Interviewer: What surface of the target does the binder cover?

Designer: One face of a helix, with neighbouring strands and loops, on an integrase DNA-binding domain-containing protein from Methylobacterium oxalidis. The structures and binding changes described here are all predicted, not measured.

Interviewer: The target sequence, possibly a single domain, is: MAQRPHPFVIDIKPAWHTPGRYTYSVGRIGKPKSYSAQTFATFSEARLAAQAELNELITAWERDSA

The starting binder, a nanobody, is: QVQLQESGGGLVQPGGSLRLSCAASGFTFSSSNMRWYRQAPGEEREFVAFIGVDGGFTNYADSVKGRFTISRDNGKNTLYLQMNSLKPEDTAVYFCVATDYDGNISWGQGTQVTVSS

Modelled complex:
Amino acid sequence: MAQRPHPFVIDIKPAWHTPGRYTYSVGRIGKPKSYSAQTFATFSEARLAAQAELNELITAWERDSA
Amino acid sequence: QVQLQESGGGLVQPGGSLRLSCAASGFTFSSSNMRWYRQAPGEEREFVAFIGVDGGFTNYADSVKGRFTISRDNGKNTLYLQMNSLKPEDTAVYFCVATDYDGNISWGQGTQVTVSS
Repeated sequence: MAQRPHPFVIDIKPAWHTPGRYTYSVGRIGKPKSYSAQTFATFSEARLAAQAELNELITAWERDSA
Repeated sequence: QVQLQESGGGLVQPGGSLRLSCAASGFTFSSSNMRWYRQAPGEEREFVAFIGVDGGFTNYADSVKGRFTISRDNGKNTLYLQMNSLKPEDTAVYFCVATDYDGNISWGQGTQVTVSS
């Protein structure tokens, strides 16, 4: 089943103040981004958490657009 | 206008429990991700817990995992934090925080939690 287009983006970056850990950001294109409050031990863990938050945003956006 | 009002804070002995509430109004609560933050005197604000719009995804700071539970009731426009096995290091002002999908962030005024014998 094809996923509908959505206006959100995610990004995973090394954590600025915590060497060896990762953080993520998520947000709507053209709007301020939400940054993760915690860091993650691996890129994969950060990506999974970012995807989970992204899915929540898509759900809310689709509900409001219906 | 957006309002977030925390309640349920107080003085409790170590090992005790408290349940914080955050009443929301002036926005679509069910379309916002919700977080709890806390701030101890002289320290920066610290993430405590996250809950997604439908309650299907939650996440916690390592320091509170297994002791705190975030929940929400979208029918009552209320966010909760159940705090068990409280420790003196949990002493802080606790803030309710809402983030919508347009990036708008709203903070509550905070409620004081003091864990002391």

Each trial alters the parent, meaning the best design so far. Does replacing the binder's Phe50 to Tyr, Gly52 to Ala and Tyr101 to Trp enhance affinity?

Designer: No, predicted affinity is diminished. The first two sit in the binding loop CDR2, the third in CDR3. Neither design has a reliable pose, so contacts cannot explain the difference.

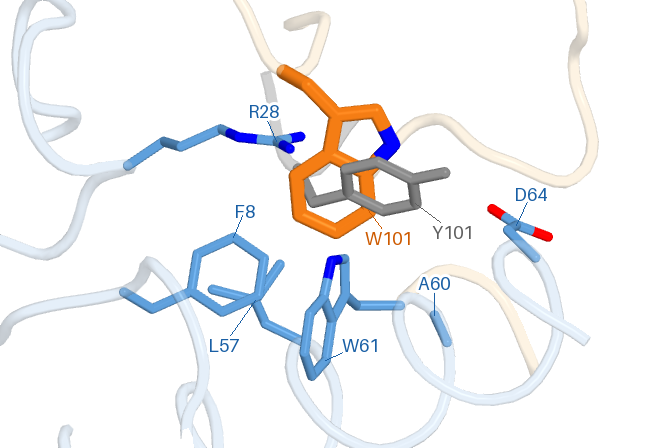
Tyr101 to Trp, old side chain gray and new orange, with target Arg28, Trp61 and Asp64 in blue. Only one of the repeated predictions is pictured each time, with dashes for its possible hydrogen bonds; a bond that most other predictions lack is treated as absent in the text.

Interviewer: Would Ser31 to Asn, Phe57 to Tyr and Asp100 to Gly tighten or loosen the grip?

Designer: Tighten it, by prediction, making this the parent. A defined pose emerges: Asn31 in CDR1 rests on target Ala60 and hydrogen-bonds to target Arg63, Tyr57 in CDR2 meets target Ala52, and Gly100 in CDR3 grazes target Leu57. No single replacement can take the credit.

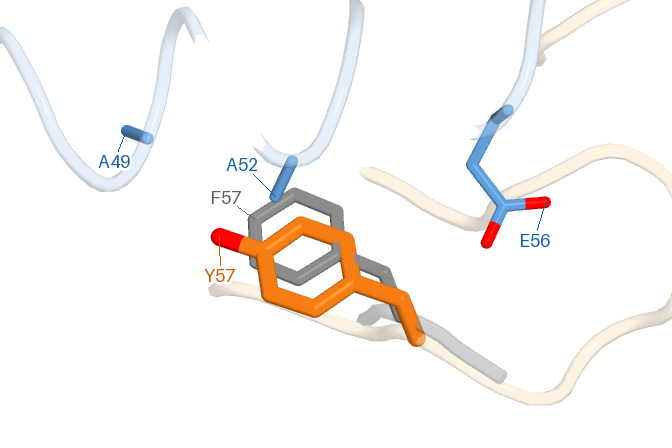
Phe57 to Tyr beside target Ala49, Ala52 and Glu56.

Interviewer: Does the Asn33 to Asp variant bind more tightly than this parent?

Designer: No, far less tightly in the model. Asn33 in CDR1 hydrogen-bonds to the backbone of target Glu53 and lies against target Leu57. The variant has no dependable pose, perhaps because aspartate cannot donate that bond and brings negative charge to an acidic patch.

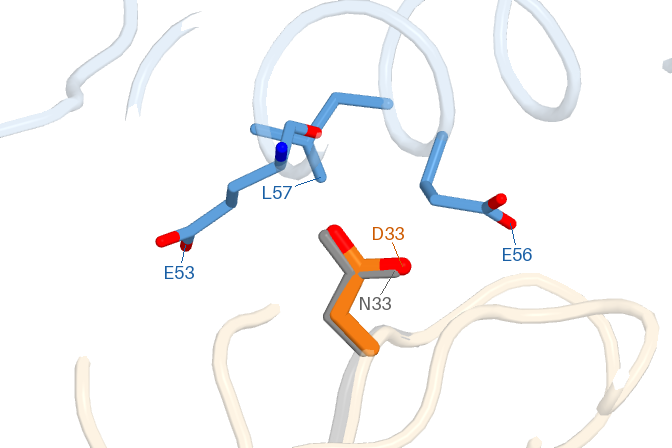
Asn33 to Asp on the parent's pose, near target Glu53, Glu56 and Leu57.

Interviewer: Do Arg35 to Lys, Asp102 to Tyr and Asn104 to Tyr enhance affinity?

Designer: No, computed affinity falls, and the pose becomes uncertain. The parent's Arg35 hydrogen-bonds to target Tyr24 and forms a salt bridge with target Glu53, while Asn104 bonds to target Lys31. Lysine keeps arginine's charge but may not reach both partners, though either tyrosine could also be responsible.

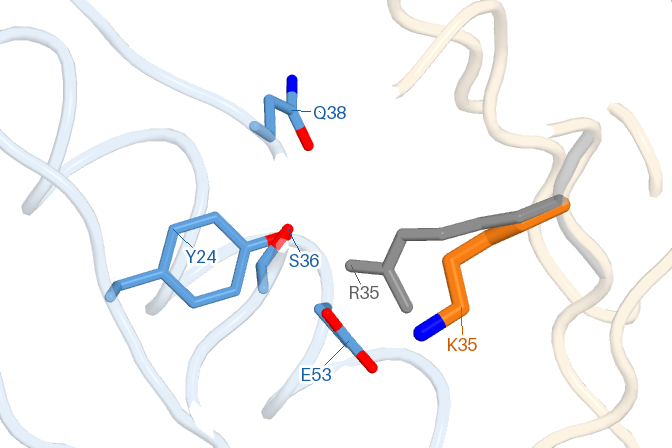
Arg35 to Lys on the parent's pose, near target Tyr24 and Glu53.

Interviewer: Would Ser30 to Phe, Asn33 to Leu, Arg35 to Met and Asn104 to Leu tighten or loosen the grip?

Designer: Loosen it greatly, the prediction says, with no settled pose. All four original residues make polar contacts, including Ser30's backbone bond to target Arg63. Hydrophobic side chains cannot supply the salt bridge or side-chain hydrogen bonds, which plausibly contributes.

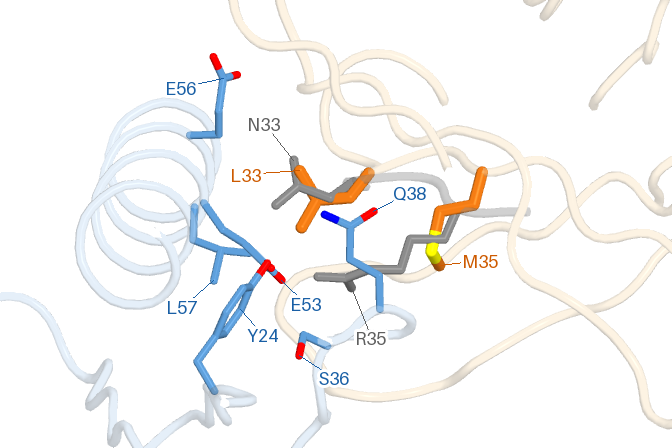
Asn33 to Leu and Arg35 to Met, with target Tyr24, Glu53 and Leu57.

Interviewer: Does the Ile105 to Tyr variant bind more tightly?

Designer: No, it is predicted to bind much less tightly. Ile105 in CDR3 only brushes target Ser34, and the variant cannot be placed reliably. The ring may be too bulky, but that faint contact explains little.

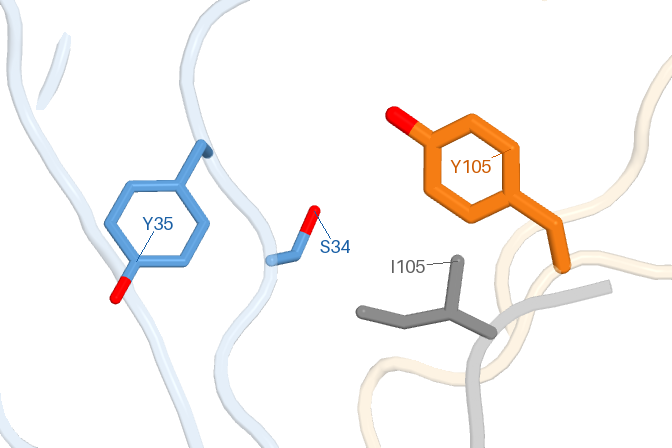
Ile105 to Tyr beside target Ser34 and Tyr35.

Interviewer: Is affinity enhanced by Gly52 to Asn, Tyr57 to Asn, Thr99 to Glu and Asp102 to Gly?

Designer: No, modelled affinity drops sharply, and no clear pose remains. The ring covering target Ala52 disappears, while the other three positions had only glancing contacts. Glu99 might also be repelled by target Glu53, although this trial cannot separate the causes.

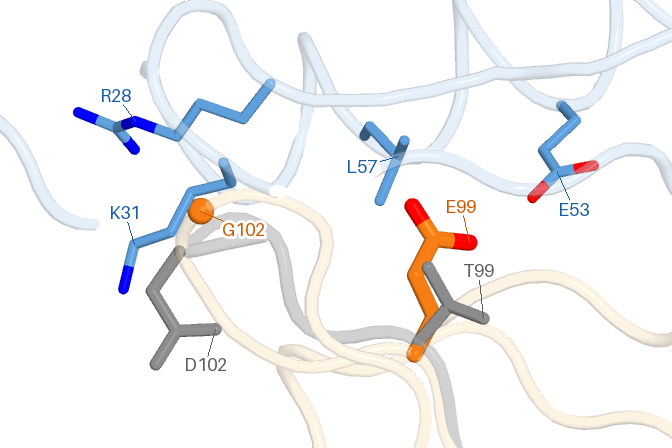
Asp102 to Gly and Thr99 to Glu on the parent's pose, near target Arg28 and Glu53.

Interviewer: What would Phe50 to Pro, Tyr101 to Ser, Gly103 to Met and Asn104 to Gly do to the grip?

Designer: Loosen it severely in the model, leaving the pose unresolved. In the parent, Phe50 leans on target Glu53, and Tyr101 covers target Ala60, Trp61 and Asp64, hydrogen-bonding to the last. Losing both rings and Asn104's bond may remove too much support.

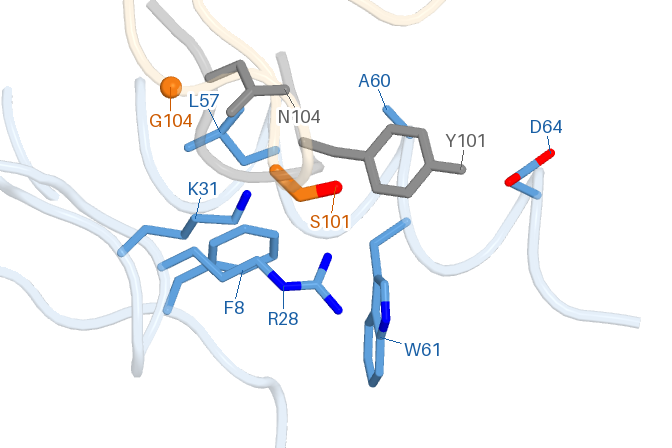
Tyr101 to Ser and Asn104 to Gly on the parent's pose, near target Lys31 and Trp61.

Interviewer: With Asn31 to Tyr, Phe50 to His and Ile105 to Gln, is binding tighter?

Designer: No, it is expected to be far weaker. All three loops change, putting Asn31's bond to target Arg63 and Phe50's packing at risk. Without a trustworthy pose, the cause stays open.

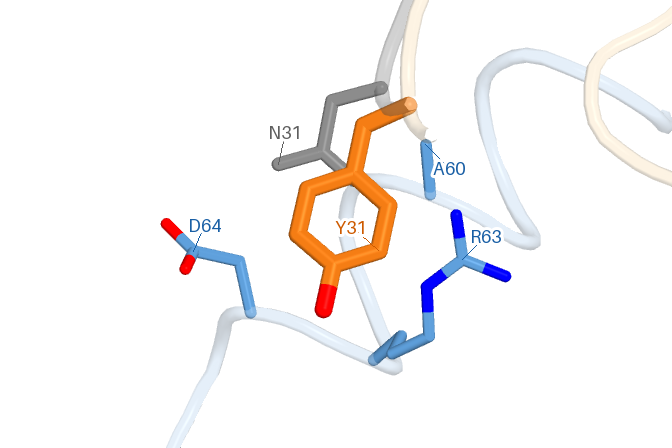
Asn31 to Tyr on the parent's pose, near target Ala60, Arg63 and Asp64.

Interviewer: Do Val53 to Gly, Tyr57 to Val, Asn59 to Gly and Tyr101 to His enhance affinity?

Designer: No, predicted affinity is greatly diminished, with no convincing pose. Val53's backbone bonds to target Glu56 in the parent. Glycine could keep that bond, but two new glycines may make CDR2 too flexible, and both tyrosines' packing is altered too.

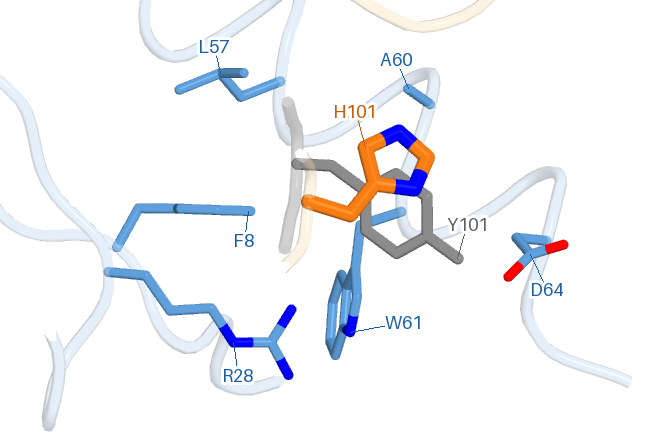
Tyr101 to His on the parent's pose, near target Arg28, Trp61 and Asp64.

Interviewer: Would Asn31 to Gly, Tyr57 to Phe and Tyr101 to Lys tighten or loosen the grip?

Designer: Loosen it a great deal, as computed, and the placement becomes doubtful. Glycine removes the side chain by target Arg63, phenylalanine drops a hydroxyl, and lysine brings positive charge near target Arg28. Any of these could contribute.

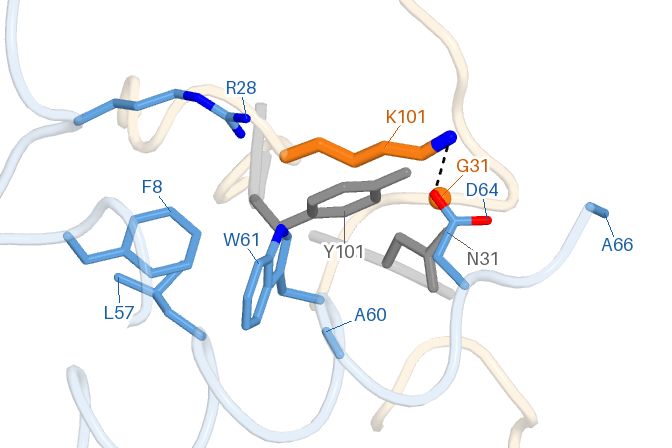
Tyr101 to Lys and Asn31 to Gly, with target Arg28, Ala60 and Asp64.

Interviewer: Does a variant with Val53 to Tyr, Tyr101 to Val and Asp102 to Glu bind more tightly?

Designer: No, far less tightly by prediction, with no firm pose. The parent's Val53 and Tyr101 bond through their backbones to target Glu56 and Arg28, respectively. Reshaping those side chains might displace both anchors.

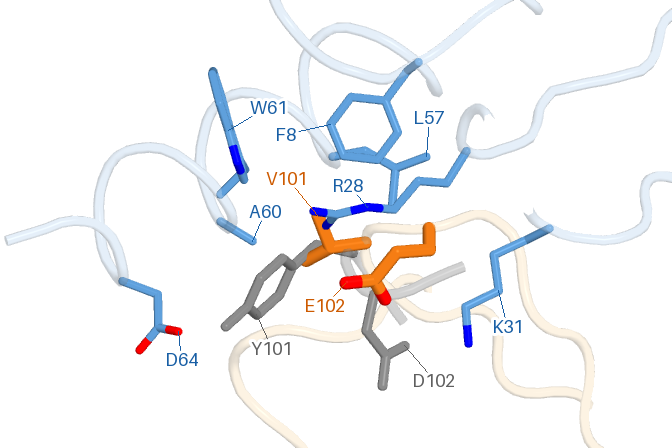
Tyr101 to Val and Asp102 to Glu on the parent's pose, near target Arg28 and Lys31.

Interviewer: Does Val53 to Leu enhance affinity over the parent?

Designer: Yes, predicted affinity is enhanced, and Leu53 is carried forward. It keeps the backbone bond to target Glu56 and adds packing against target Thr59 and Ala60. The longer hydrophobic side chain seems to reach helix surface that valine misses.

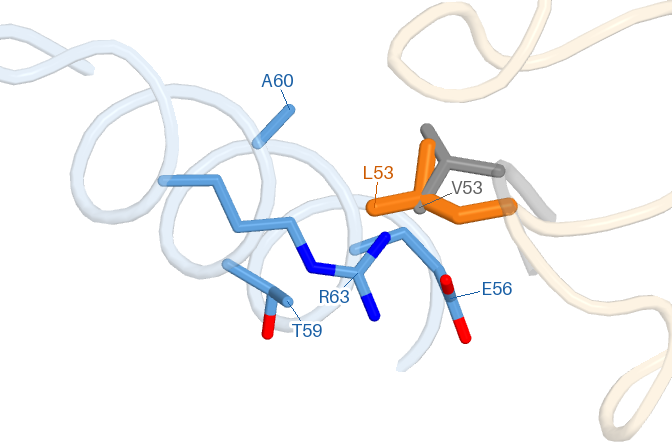
Val53 to Leu beside target Glu56, Thr59 and Ala60.

Interviewer: Would Asn33 to Gly tighten or loosen the grip?

Designer: Loosen it, in the model. In this parent, Asn33 only skims target Glu53, Glu56 and Leu57, and glycine makes no lasting contact. Hydrogen bonds also vanish from binder Arg35 to target Tyr24, and from binder Tyr37 to the backbone of target Tyr35 and Ser36. A side chain here may help seat its neighbours.

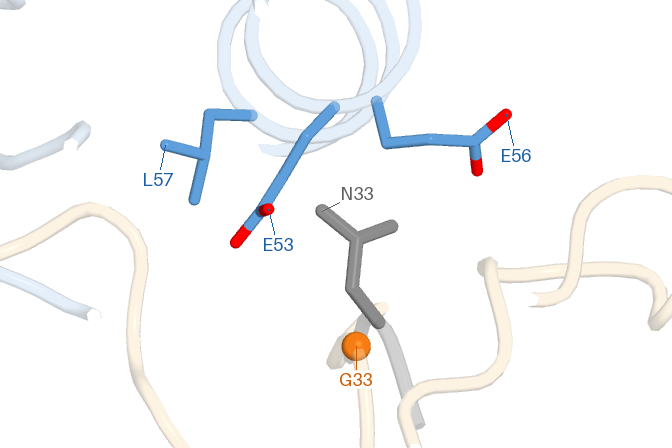
Asn33 to Gly beside target Glu53, Glu56 and Leu57.

Interviewer: Does the Asn33 to Val variant bind more tightly?

Designer: Yes, more tightly as computed, so it becomes the parent. Val33 nestles against target Glu56 and Leu57. This compact, uncharged filling apparently outweighs two lost hydrogen bonds, from binder Tyr37 to target Tyr35 and binder Tyr60 to target Gln38.

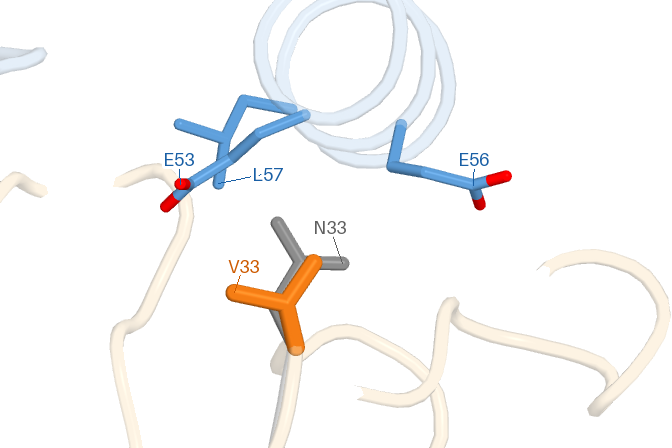
Asn33 to Val beside target Glu53, Glu56 and Leu57.

Interviewer: Does Tyr57 to His enhance affinity?

Designer: No, expected affinity is diminished, so tyrosine stays. Both rings lie against target Ala52, so the contacts do not explain the loss. The smaller, more polar histidine may cover that methyl group less well.

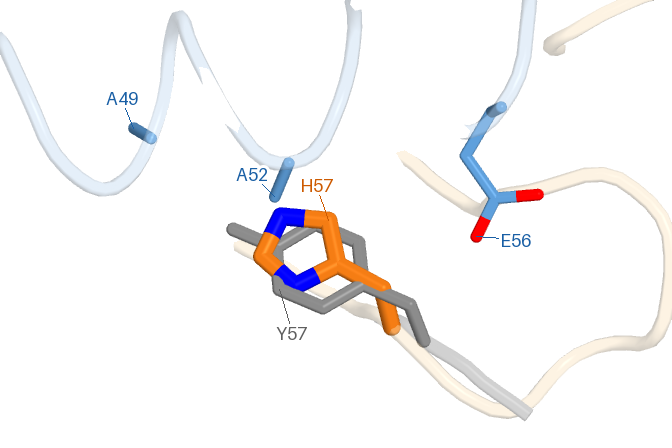
Tyr57 to His beside target Ala49, Ala52 and Glu56.

Interviewer: Would Gly56 to Arg, Tyr101 to Asp, Gly103 to Leu and Ile105 to Ser tighten or loosen the grip?

Designer: Tighten it, by prediction, and all four are kept. Where Gly103 hardly reached the target, Leu103 presses against its Phe8, Val26, Gly27, Arg28, Ser34 and Leu57. Asp101 retains the helix packing and backbone bond to target Arg28, and adds a salt bridge to that arginine, but trades a hydrogen bond with target Asp64 for possible repulsion. Arg56 makes no stable contact, and Ser105 gives up packing on target Ser34.

Elsewhere, Ser30 and Asn31 gain hydrogen bonds to the helix, while Val33 loses its packing with target Leu57 and Asp54 its salt bridge with target Arg63. Leucine burial and the new charge pair are plausible causes, but neither is isolated.

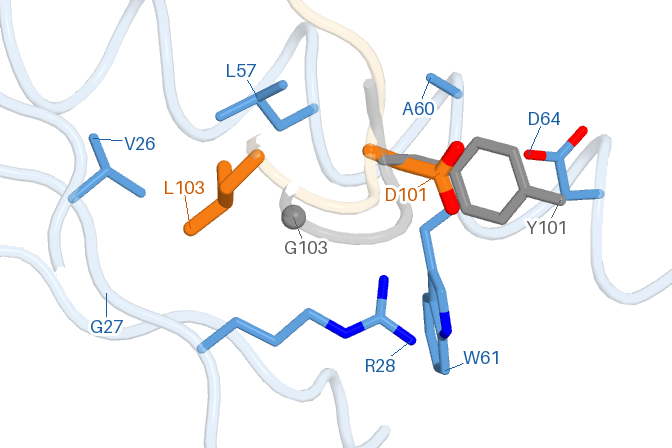
Tyr101 to Asp and Gly103 to Leu, with target Val26, Arg28, Leu57 and Asp64.

Interviewer: Does the Asp102 to Arg variant bind more tightly?

Designer: No, about as tightly in the model, so the parent stands. Asp102 lightly touches target Arg28 and Lys31, and arginine puts a like charge near that lysine. The position may be exposed enough to tolerate either charge.

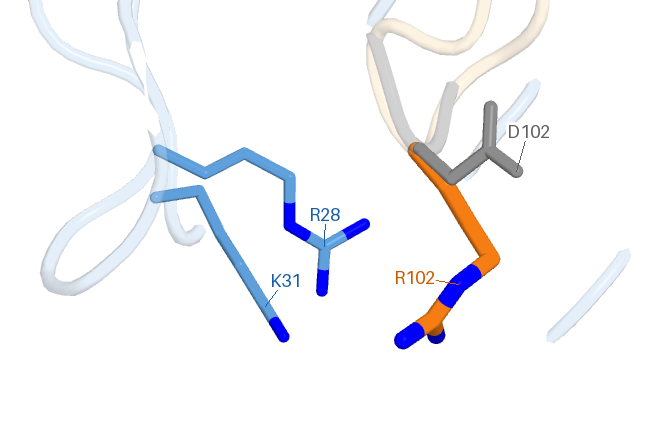
Asp102 to Arg beside target Arg28 and Lys31.

Interviewer: Which design is best overall?

Designer: The one carrying Asn31, Val33, Leu53, Arg56, Tyr57, Gly100, Asp101, Leu103 and Ser105. It has a confidently modelled interface and far better predicted binding than the start.

Its sequence is: QVQLQESGGGLVQPGGSLRLSCAASGFTFSNSVMRWYRQAPGEEREFVAFIGLDGRYTNYADSVKGRFTISRDNGKNTLYLQMNSLKPEDTAVYFCVATGDDLNSSWGQGTQVTVSS

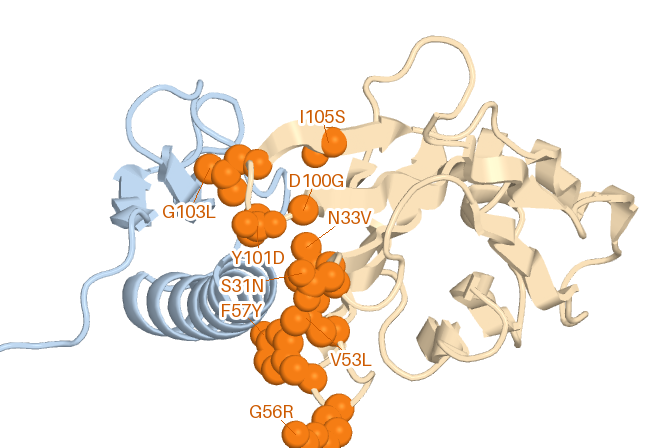
The final complex, target pale blue and binder pale orange, with side chains changed from the start as orange spheres.

Interviewer: What does this target want from a binder?

Designer: Along the helix, the predictions favor compact Val33, longer hydrophobic Leu53 and aromatic Tyr57, with Phe50 alongside. Polar anchors flank them: Arg35 pairs with target Tyr24 and Glu53, and Asn31 with target Arg63 and Asp64. In CDR3, they favor a combination that includes hydrophobic Leu103 against the strands and acidic Asp101 by target Arg28. In the unvaried framework, Tyr37 and Phe47 meet the loop around target Ala37, and Asp62 pairs with target Arg21.

They disfavor aspartate or glycine at binder position 33, histidine at 57 and tyrosine at 105. Replacing Arg35 or Phe50 also looks risky, although that evidence comes only from combined replacements.